# Side-chain preferences of an antibody Fv against an Agarivorans lipocalin-domain protein

A methionine, set in a loop beside a pair of aspartates, distinguished the binding site on the target, a lipocalin/cytosolic fatty-acid binding domain-containing protein from Agarivorans. The binder was an antibody Fv, with its heavy (HC) and light (LC) chains each numbered sequentially. Residues without a chain label belong to the target. All structures were predicted and all binding outcomes inferred from them; nothing was measured.

Target sequence: MGVASSSATQLQCLGTEPFWGLDVEGGVIQYSDIDDNITMFELKEKLASINHTNRWIIQGADSKEGKITISLSKTEQCSDDMSDFAYEYDVTFAMGENAYSGCCNRIKN

Starting design: VH: QVQLVQSGAEVKKPGASVKVSCKAFGYNFTLSLIHWVRQAPGQGLEWVGWILPHIGVTNYAQKFQGRVTMTRDTSISTAYMELSRLRSDDTAVYYCARLNLKRKEFRIWGQGTMVTVSS VL: DIQMTQSPSSVSASVGDRVTIACRASESIGNVLNWYQQRPGKAPQLLIYAADNLDSGVPSRFSGSGSGTDFTLTINSLQPEDFATYYCQQFQKGKSTFGGGTKLEIK

In silico complex, binder last:
């Protein structure tokens, strides 16, 4: 069953106003805020949309029942509002009492 | 201590390229913009562009579009600015500076790199 | 692009004087305007951010004011170490612009 492996691929996400980072690599989801505070989640599921081939839900949990739910859409036109760069993905995620939105790209190591 | 340390002075001929490095210490390199600002002798400050080290996204001043390339190596917390097809009016001190995205200011500056372009 | 016009280009003044430097933006930038001091051979140093907030460690004789398009840096009771060049700077929509600078010289 080799269809589940995508080695060395990292999803890197960001948002602006406020600035945040979100990295998904291997089994780890890492959230960072502008003050360098880090929150880590173990990746639990990555679900493809039944209806479309360009949408996913990614779910993670930490050791204290904290959860993160990430909605990812491949649009190839996400804007960070600071540059002319067109990001591959639009992202929205919920964590704690907040919702966040921004852009992502896949990065290879 | 938070600081940016730049590579040493360069002397180049017209038409050449120069690549200046900027190594970051004491903060999370990936989550702050690194700006490049130059200053010709006796002149004011001129913004060249920025890179976001996290993803490597860049934004360049229109004047430098097509001649400047900004890159980074996150494994060594280093940003780079390469300027090609150099002219004598590119002679300047080139600074890197960290932009604080919350306050949108440059508190942390590198020491500057003198690039001299002469025939 | 937003242009920043700084005036005067130079000022002669004595220790103890009050000096005012102006910066004008070509369109409204709200309060996103910063002031820097630069001594010869040195990198610029932040003085004031968001128009009127003194950076940590900056003497209280420095003050900033303004919003929209018109901004002012004021130095009360000049000290010998204040003789330098001053720049305003804005950052809007991912682009930065500096004023042309004001050189403050000993009279």

## CDR-H1 and the target's strands

Trial 1 predicted that introducing HC L31D would weaken binding. HC Leu31 had rested against Ser32, whereas the aspartate variant could not be placed reliably. A carboxylate near Asp33 and Asp36 was probably repelled, and the starting design remained the current lead.

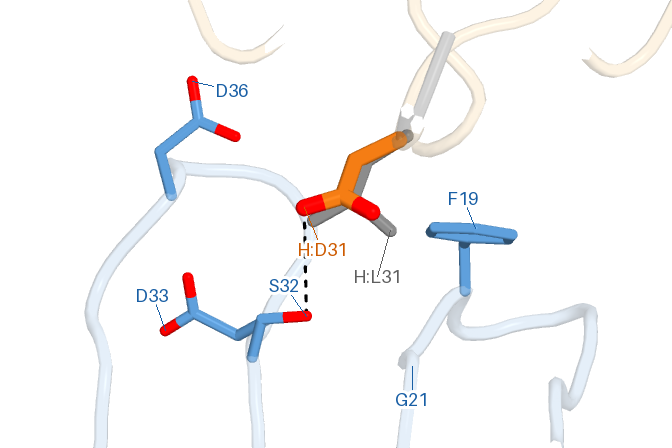
HC L31D beside Phe19, Ser32, Asp33 and Asp36, with the old side chain gray, the new one orange and target residues blue. Throughout, dashed lines are the polar contacts of just the one model drawn; the text goes by what most predictions agree on, which may be fewer bonds.

With HC L31M/H54R, the binder in trial 2 was predicted to bind more tightly, and it became the current lead. HC Met31 lay against Phe19 instead of Ser32. HC His54 had touched Gln12 and hydrogen-bonded to Asp23; the arginine formed a salt bridge with Asp23, contacted Gly21 and hydrogen-bonded to the Cys13 backbone. Elsewhere, HC Asn28 gained a hydrogen bond to Asp36, and HC Lys102 met Ile34 and paired with Asp35, while HC Leu52 lost Leu14 and HC Ile55 lost Tyr87. Better charge pairing plausibly helped, although neither swap was tested alone.

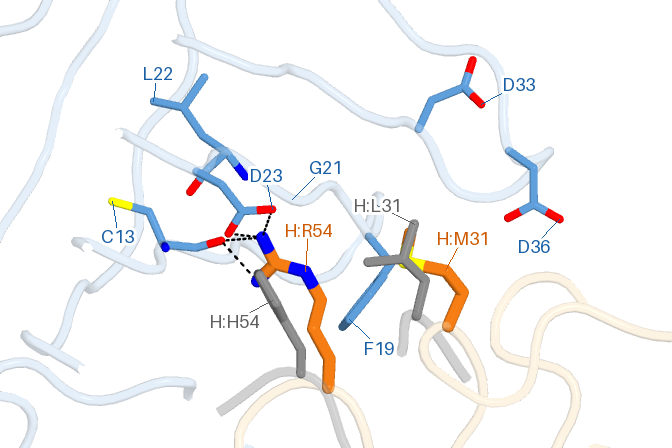
HC L31M/H54R with Cys13, Phe19, Gly21 and Asp23.

## CDR-H2, Leu14 and the Met82 loop

On the prediction for trial 3, HC W50Y made binding much weaker. HC Trp50 had covered Met82 and Ser83, and with tyrosine no dependable arrangement emerged. The smaller, more polar ring probably could not replace the broad face of the indole.

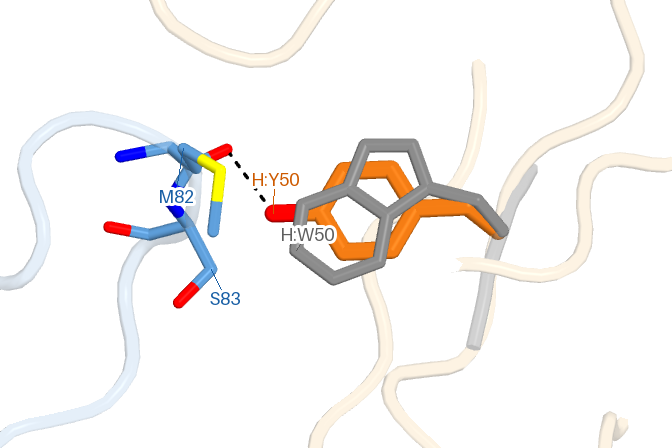
HC W50Y with Met82 and Ser83.

Relative to the current lead, HC L52F gave an equivalent predicted binder in trial 4 and was not retained. The phenylalanine kept the leucine's contact with Phe19 and added Leu14. HC Leu33 also reached Met82, but HC Ile55 lost Gln12, so the gains may have been offset by the cost of fitting a rigid ring.

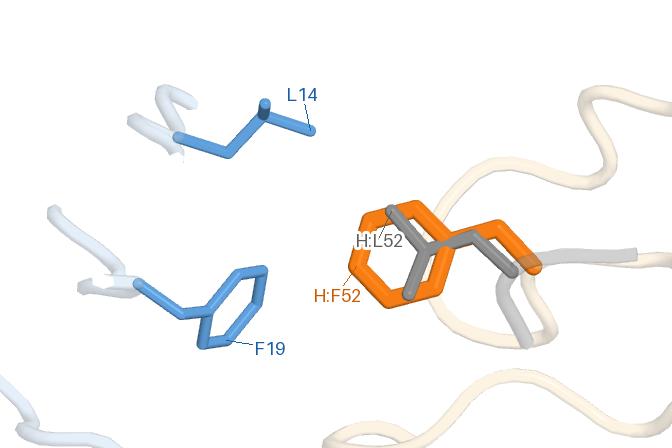
HC L52F with Leu14 and Phe19.

The computed call for HC I55M in trial 5 was a gain, and the swap was carried forward. Methionine preserved the contacts with Gln12 and Leu14 and extended to Tyr87. Its longer, unbranched chain seemed better able to span the gap between strand and loop.

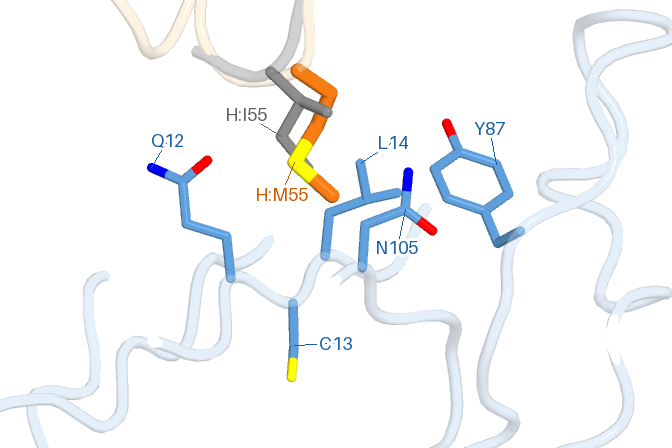
HC I55M with Gln12, Cys13, Leu14 and Tyr87.

Trial 6 predicted that introducing HC T58R/LC G94S would weaken binding sharply. HC Thr58 had only grazed Ser83, as LC Gly94 had Met82, and the variant had no trustworthy binding mode. Added bulk beside this loop, or the loss of glycine's backbone freedom, may have been responsible, but the two swaps were not separated.

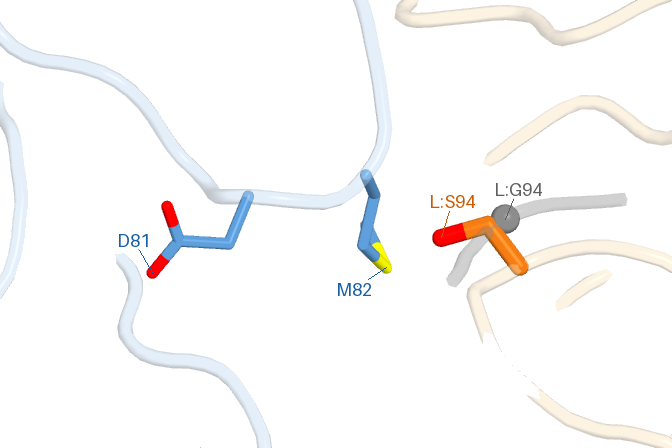
LC G94S with Asp81 and Met82.

With HC V57W, the binder modelled in trial 7 appeared to bind far less tightly. HC Val57 had nestled against Phe85 and Tyr87, while the tryptophan variant's position was uncertain. The space beside these rings was probably too small for an indole.

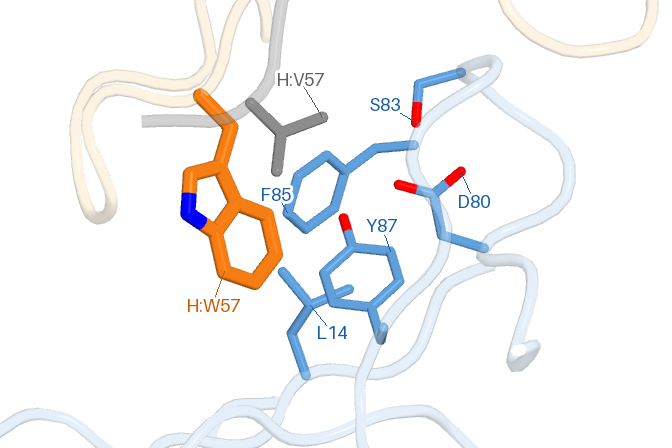
HC V57W with Ser83, Phe85 and Tyr87.

## The Phe19 surface and its flanks

On the prediction for trial 8, HC L101F/LC F91W made binding stronger, and both swaps entered the current lead. HC Leu101 had contacted Phe19 and Ile34, whereas the phenylalanine bridged Phe19 and Met82. LC Trp91 brushed Met82, where LC Phe91 had made no lasting contact. HC Met31 also gained Ser32 and Asp33, and HC Met55 gained Cys13. Aromatic rings pack well against methionine, which may explain the pair's benefit.

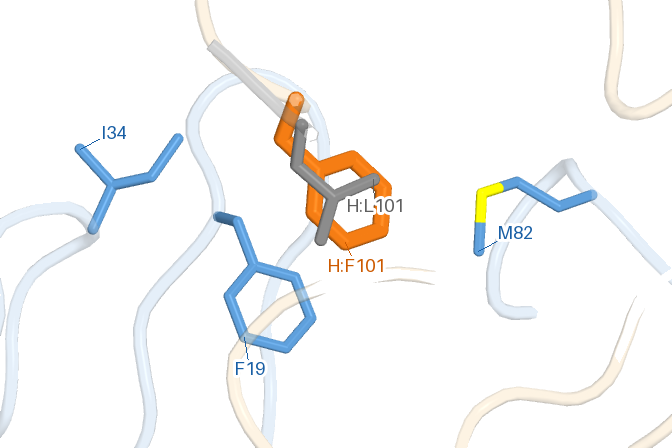
HC L101F with Phe19, Ile34 and Met82.

Relative to the current lead, HC T30Y gave a poorer predicted binder in trial 9. The threonine had made glancing contact with Phe19, and the tyrosine found no stable partner on the target. So small a change in contacts did not explain the loss.

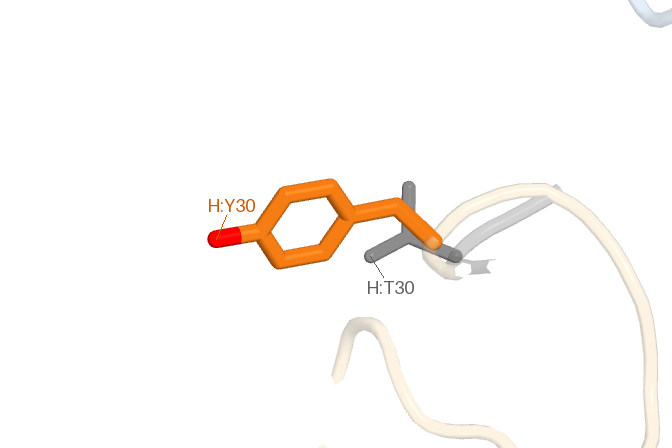
HC T30Y, with no target residue close enough to be drawn.

The computed call for HC V57F/K102L in trial 10 was a large loss. HC Val57 had sat against Phe85 and Tyr87, and HC Lys102 had formed a salt bridge with Asp35; the variant could not be positioned with confidence. Crowding by another aromatic ring, removal of the charge, or both could have been the cause.

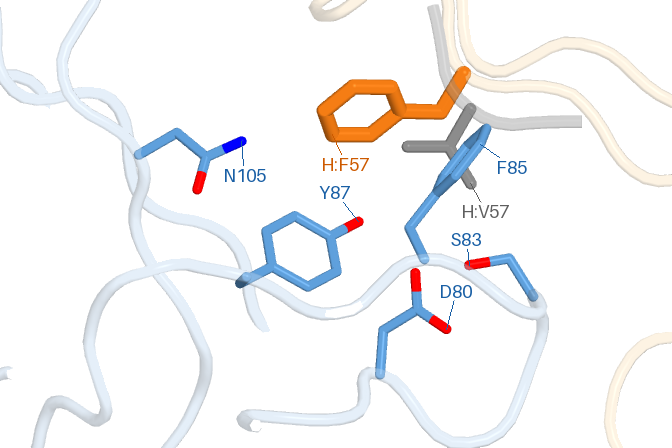
HC V57F with Asp80, Ser83, Phe85 and Tyr87.

Trial 11 predicted that introducing HC M55I/V57M would weaken binding greatly. HC Met55 had spanned Gln12, Cys13, Leu14 and Tyr87, with HC Val57 against Phe85 and Tyr87, and no reliable arrangement replaced them. The pair reversed the favorable swap of trial 5 and again enlarged HC position 57, so both may have contributed.

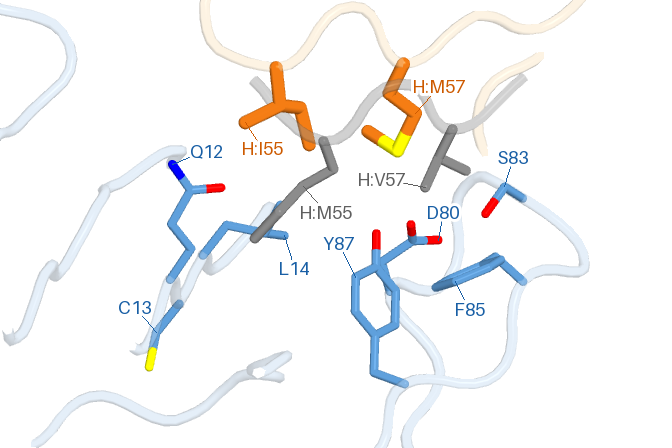
HC M55I/V57M with Gln12, Leu14, Phe85 and Tyr87.

With HC L52M, the binder in trial 12 was expected to bind more tightly, and it became the current lead. The side chain's contact shifted from Phe19 to Leu14, and HC Met31 gained Trp20. Phenylalanine had also reached Leu14 without benefit, albeit in an earlier lead, so methionine's flexibility may have mattered more than that contact alone.

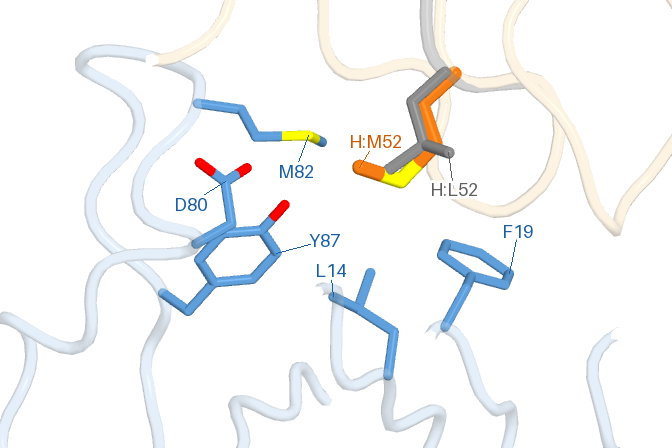
HC L52M with Leu14, Phe19 and Met82.

## CDR-H3 and the residues around Met82

On the prediction for trial 13, HC F101S/LC G94K made binding weaker. The serine kept Phe19 but lost Met82, while the lysine lay against Met82 where the glycine had only skimmed it and Asp81. HC Leu33 gained Phe19 and LC Trp91 closed on Met82, but HC Val57 lost Tyr87. The new contacts may not have compensated for the missing ring, though the lysine could also have carried a cost.

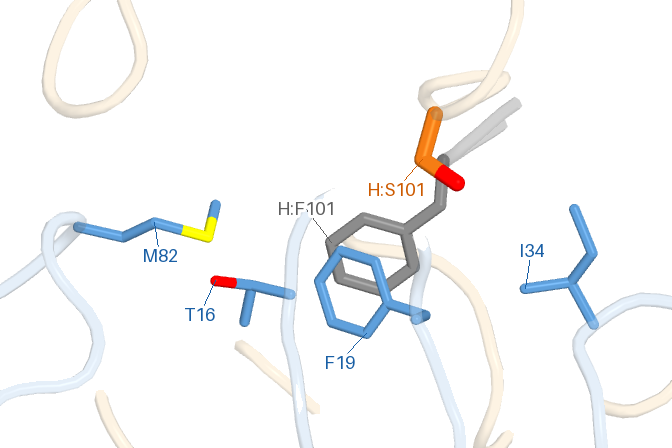
HC F101S with Thr16, Phe19, Ile34 and Met82.

Relative to the current lead, HC F101V gave a poorer predicted binder in trial 14. Valine contacted Phe19 and Ile34 but gave up the phenylalanine's contact with Met82. This single swap supported the inference that the position needed enough reach to join Phe19 and Met82.

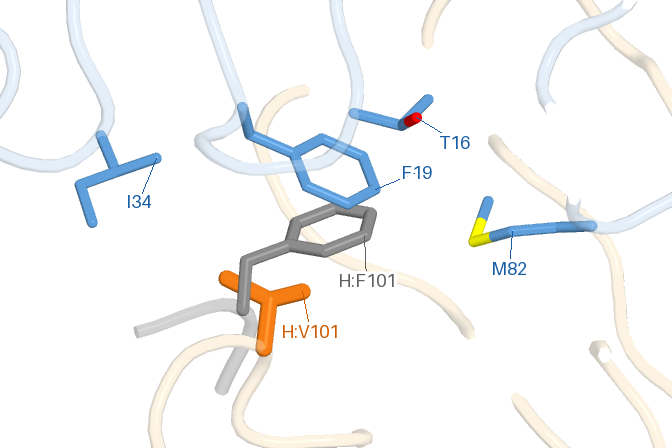
HC F101V with Thr16, Phe19, Ile34 and Met82.

The computed call for HC W50S in trial 15 was a large loss. Without the indole over Met82 and Ser83, the model again found no convincing placement. Together with the tyrosine result, this suggested that the loop required a wide, largely nonpolar platform.

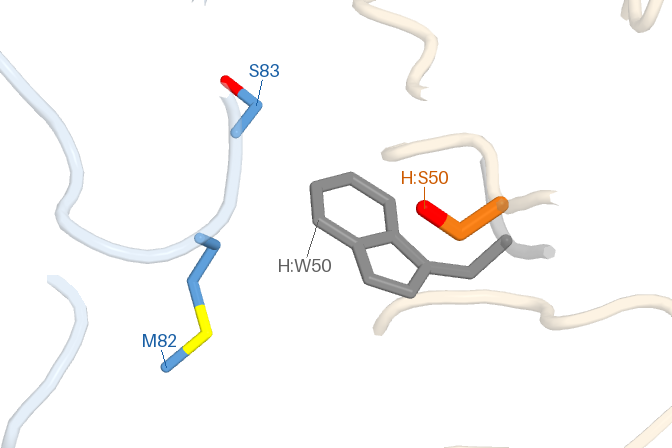
HC W50S with Met82 and Ser83.

Trial 16 predicted that introducing HC L33F would weaken binding severely. The phenylalanine retained the leucine's contact with Met82 and added Phe19, and LC Trp91 also settled against Met82. These contacts did not account for the loss, although the ring may have strained the neighboring binder loops.

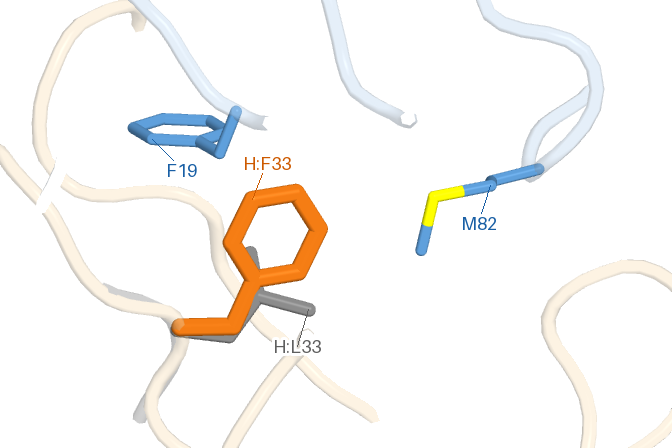
HC L33F with Phe19 and Met82.

With HC L99F, the binder in trial 17 was predicted to bind more tightly, and the swap was kept. Neither side chain made persistent contact with the target, but LC Trp91 now pressed against Met82. The benefit was probably indirect, perhaps through support of CDR-H3, since the same LC Trp91 contact had also appeared in poorer variants.

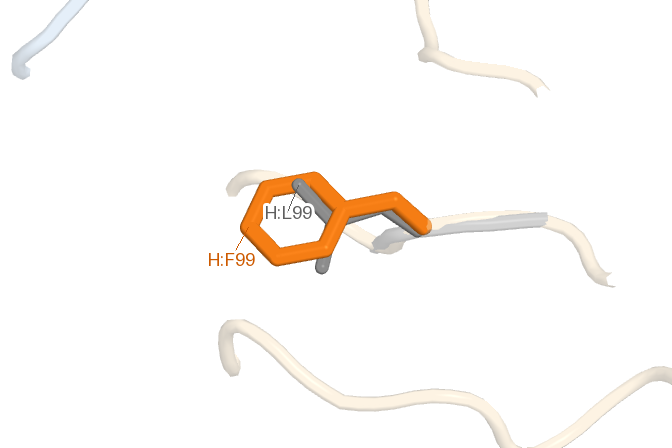
HC L99F, with no target residue close enough to be drawn.

## The assembled interface

The best design overall came from trial 17 and carried HC L31M/L52M/H54R/I55M/L99F/L101F and LC F91W. It was predicted to bind far better than the starting design, and its interface was modelled with confidence.

Final design: VH: QVQLVQSGAEVKKPGASVKVSCKAFGYNFTMSLIHWVRQAPGQGLEWVGWIMPRMGVTNYAQKFQGRVTMTRDTSISTAYMELSRLRSDDTAVYYCARFNFKRKEFRIWGQGTMVTVSS VL: DIQMTQSPSSVSASVGDRVTIACRASESIGNVLNWYQQRPGKAPQLLIYAADNLDSGVPSRFSGSGSGTDFTLTINSLQPEDFATYYCQQWQKGKSTFGGGTKLEIK

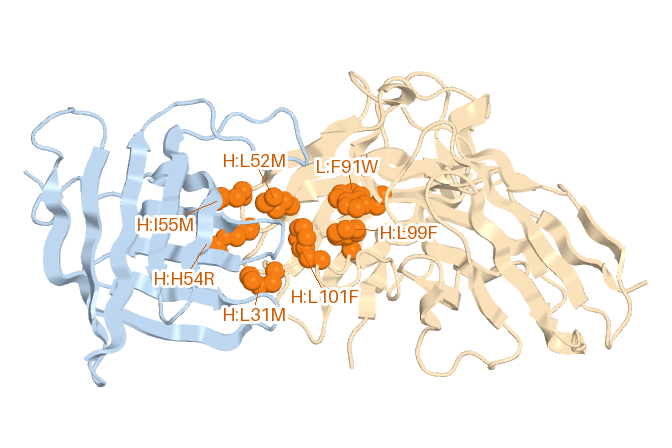
The whole final complex, with the target pale blue, the binder pale orange and side chains that differ from the start as orange spheres.

The predictions favored a hydrophobic center, with tryptophan at HC 50 over Met82 and Ser83, and phenylalanine at HC 101 spanning Phe19, Ile34 and Met82. Flexible methionines at HC 52 and 55 suited the surface around Leu14, and phenylalanine at HC 99 helped without steady target contact. HC Met31 and LC Trp91 extended the packing, though each arrived in a paired swap. At the acidic rim, the favored design placed HC Arg54 against Asp23, HC Lys102 against Asp35, HC Lys104 against Glu17 and HC Asn28 against Asp36.

The predictions disfavored aspartate at HC 31, tyrosine at HC 30, phenylalanine in place of HC Leu33, smaller residues at HC 50 or 101, and every variant that enlarged HC Val57. Replacements of HC Thr58 and LC Gly94 also fared poorly, although they were tested only in pairs.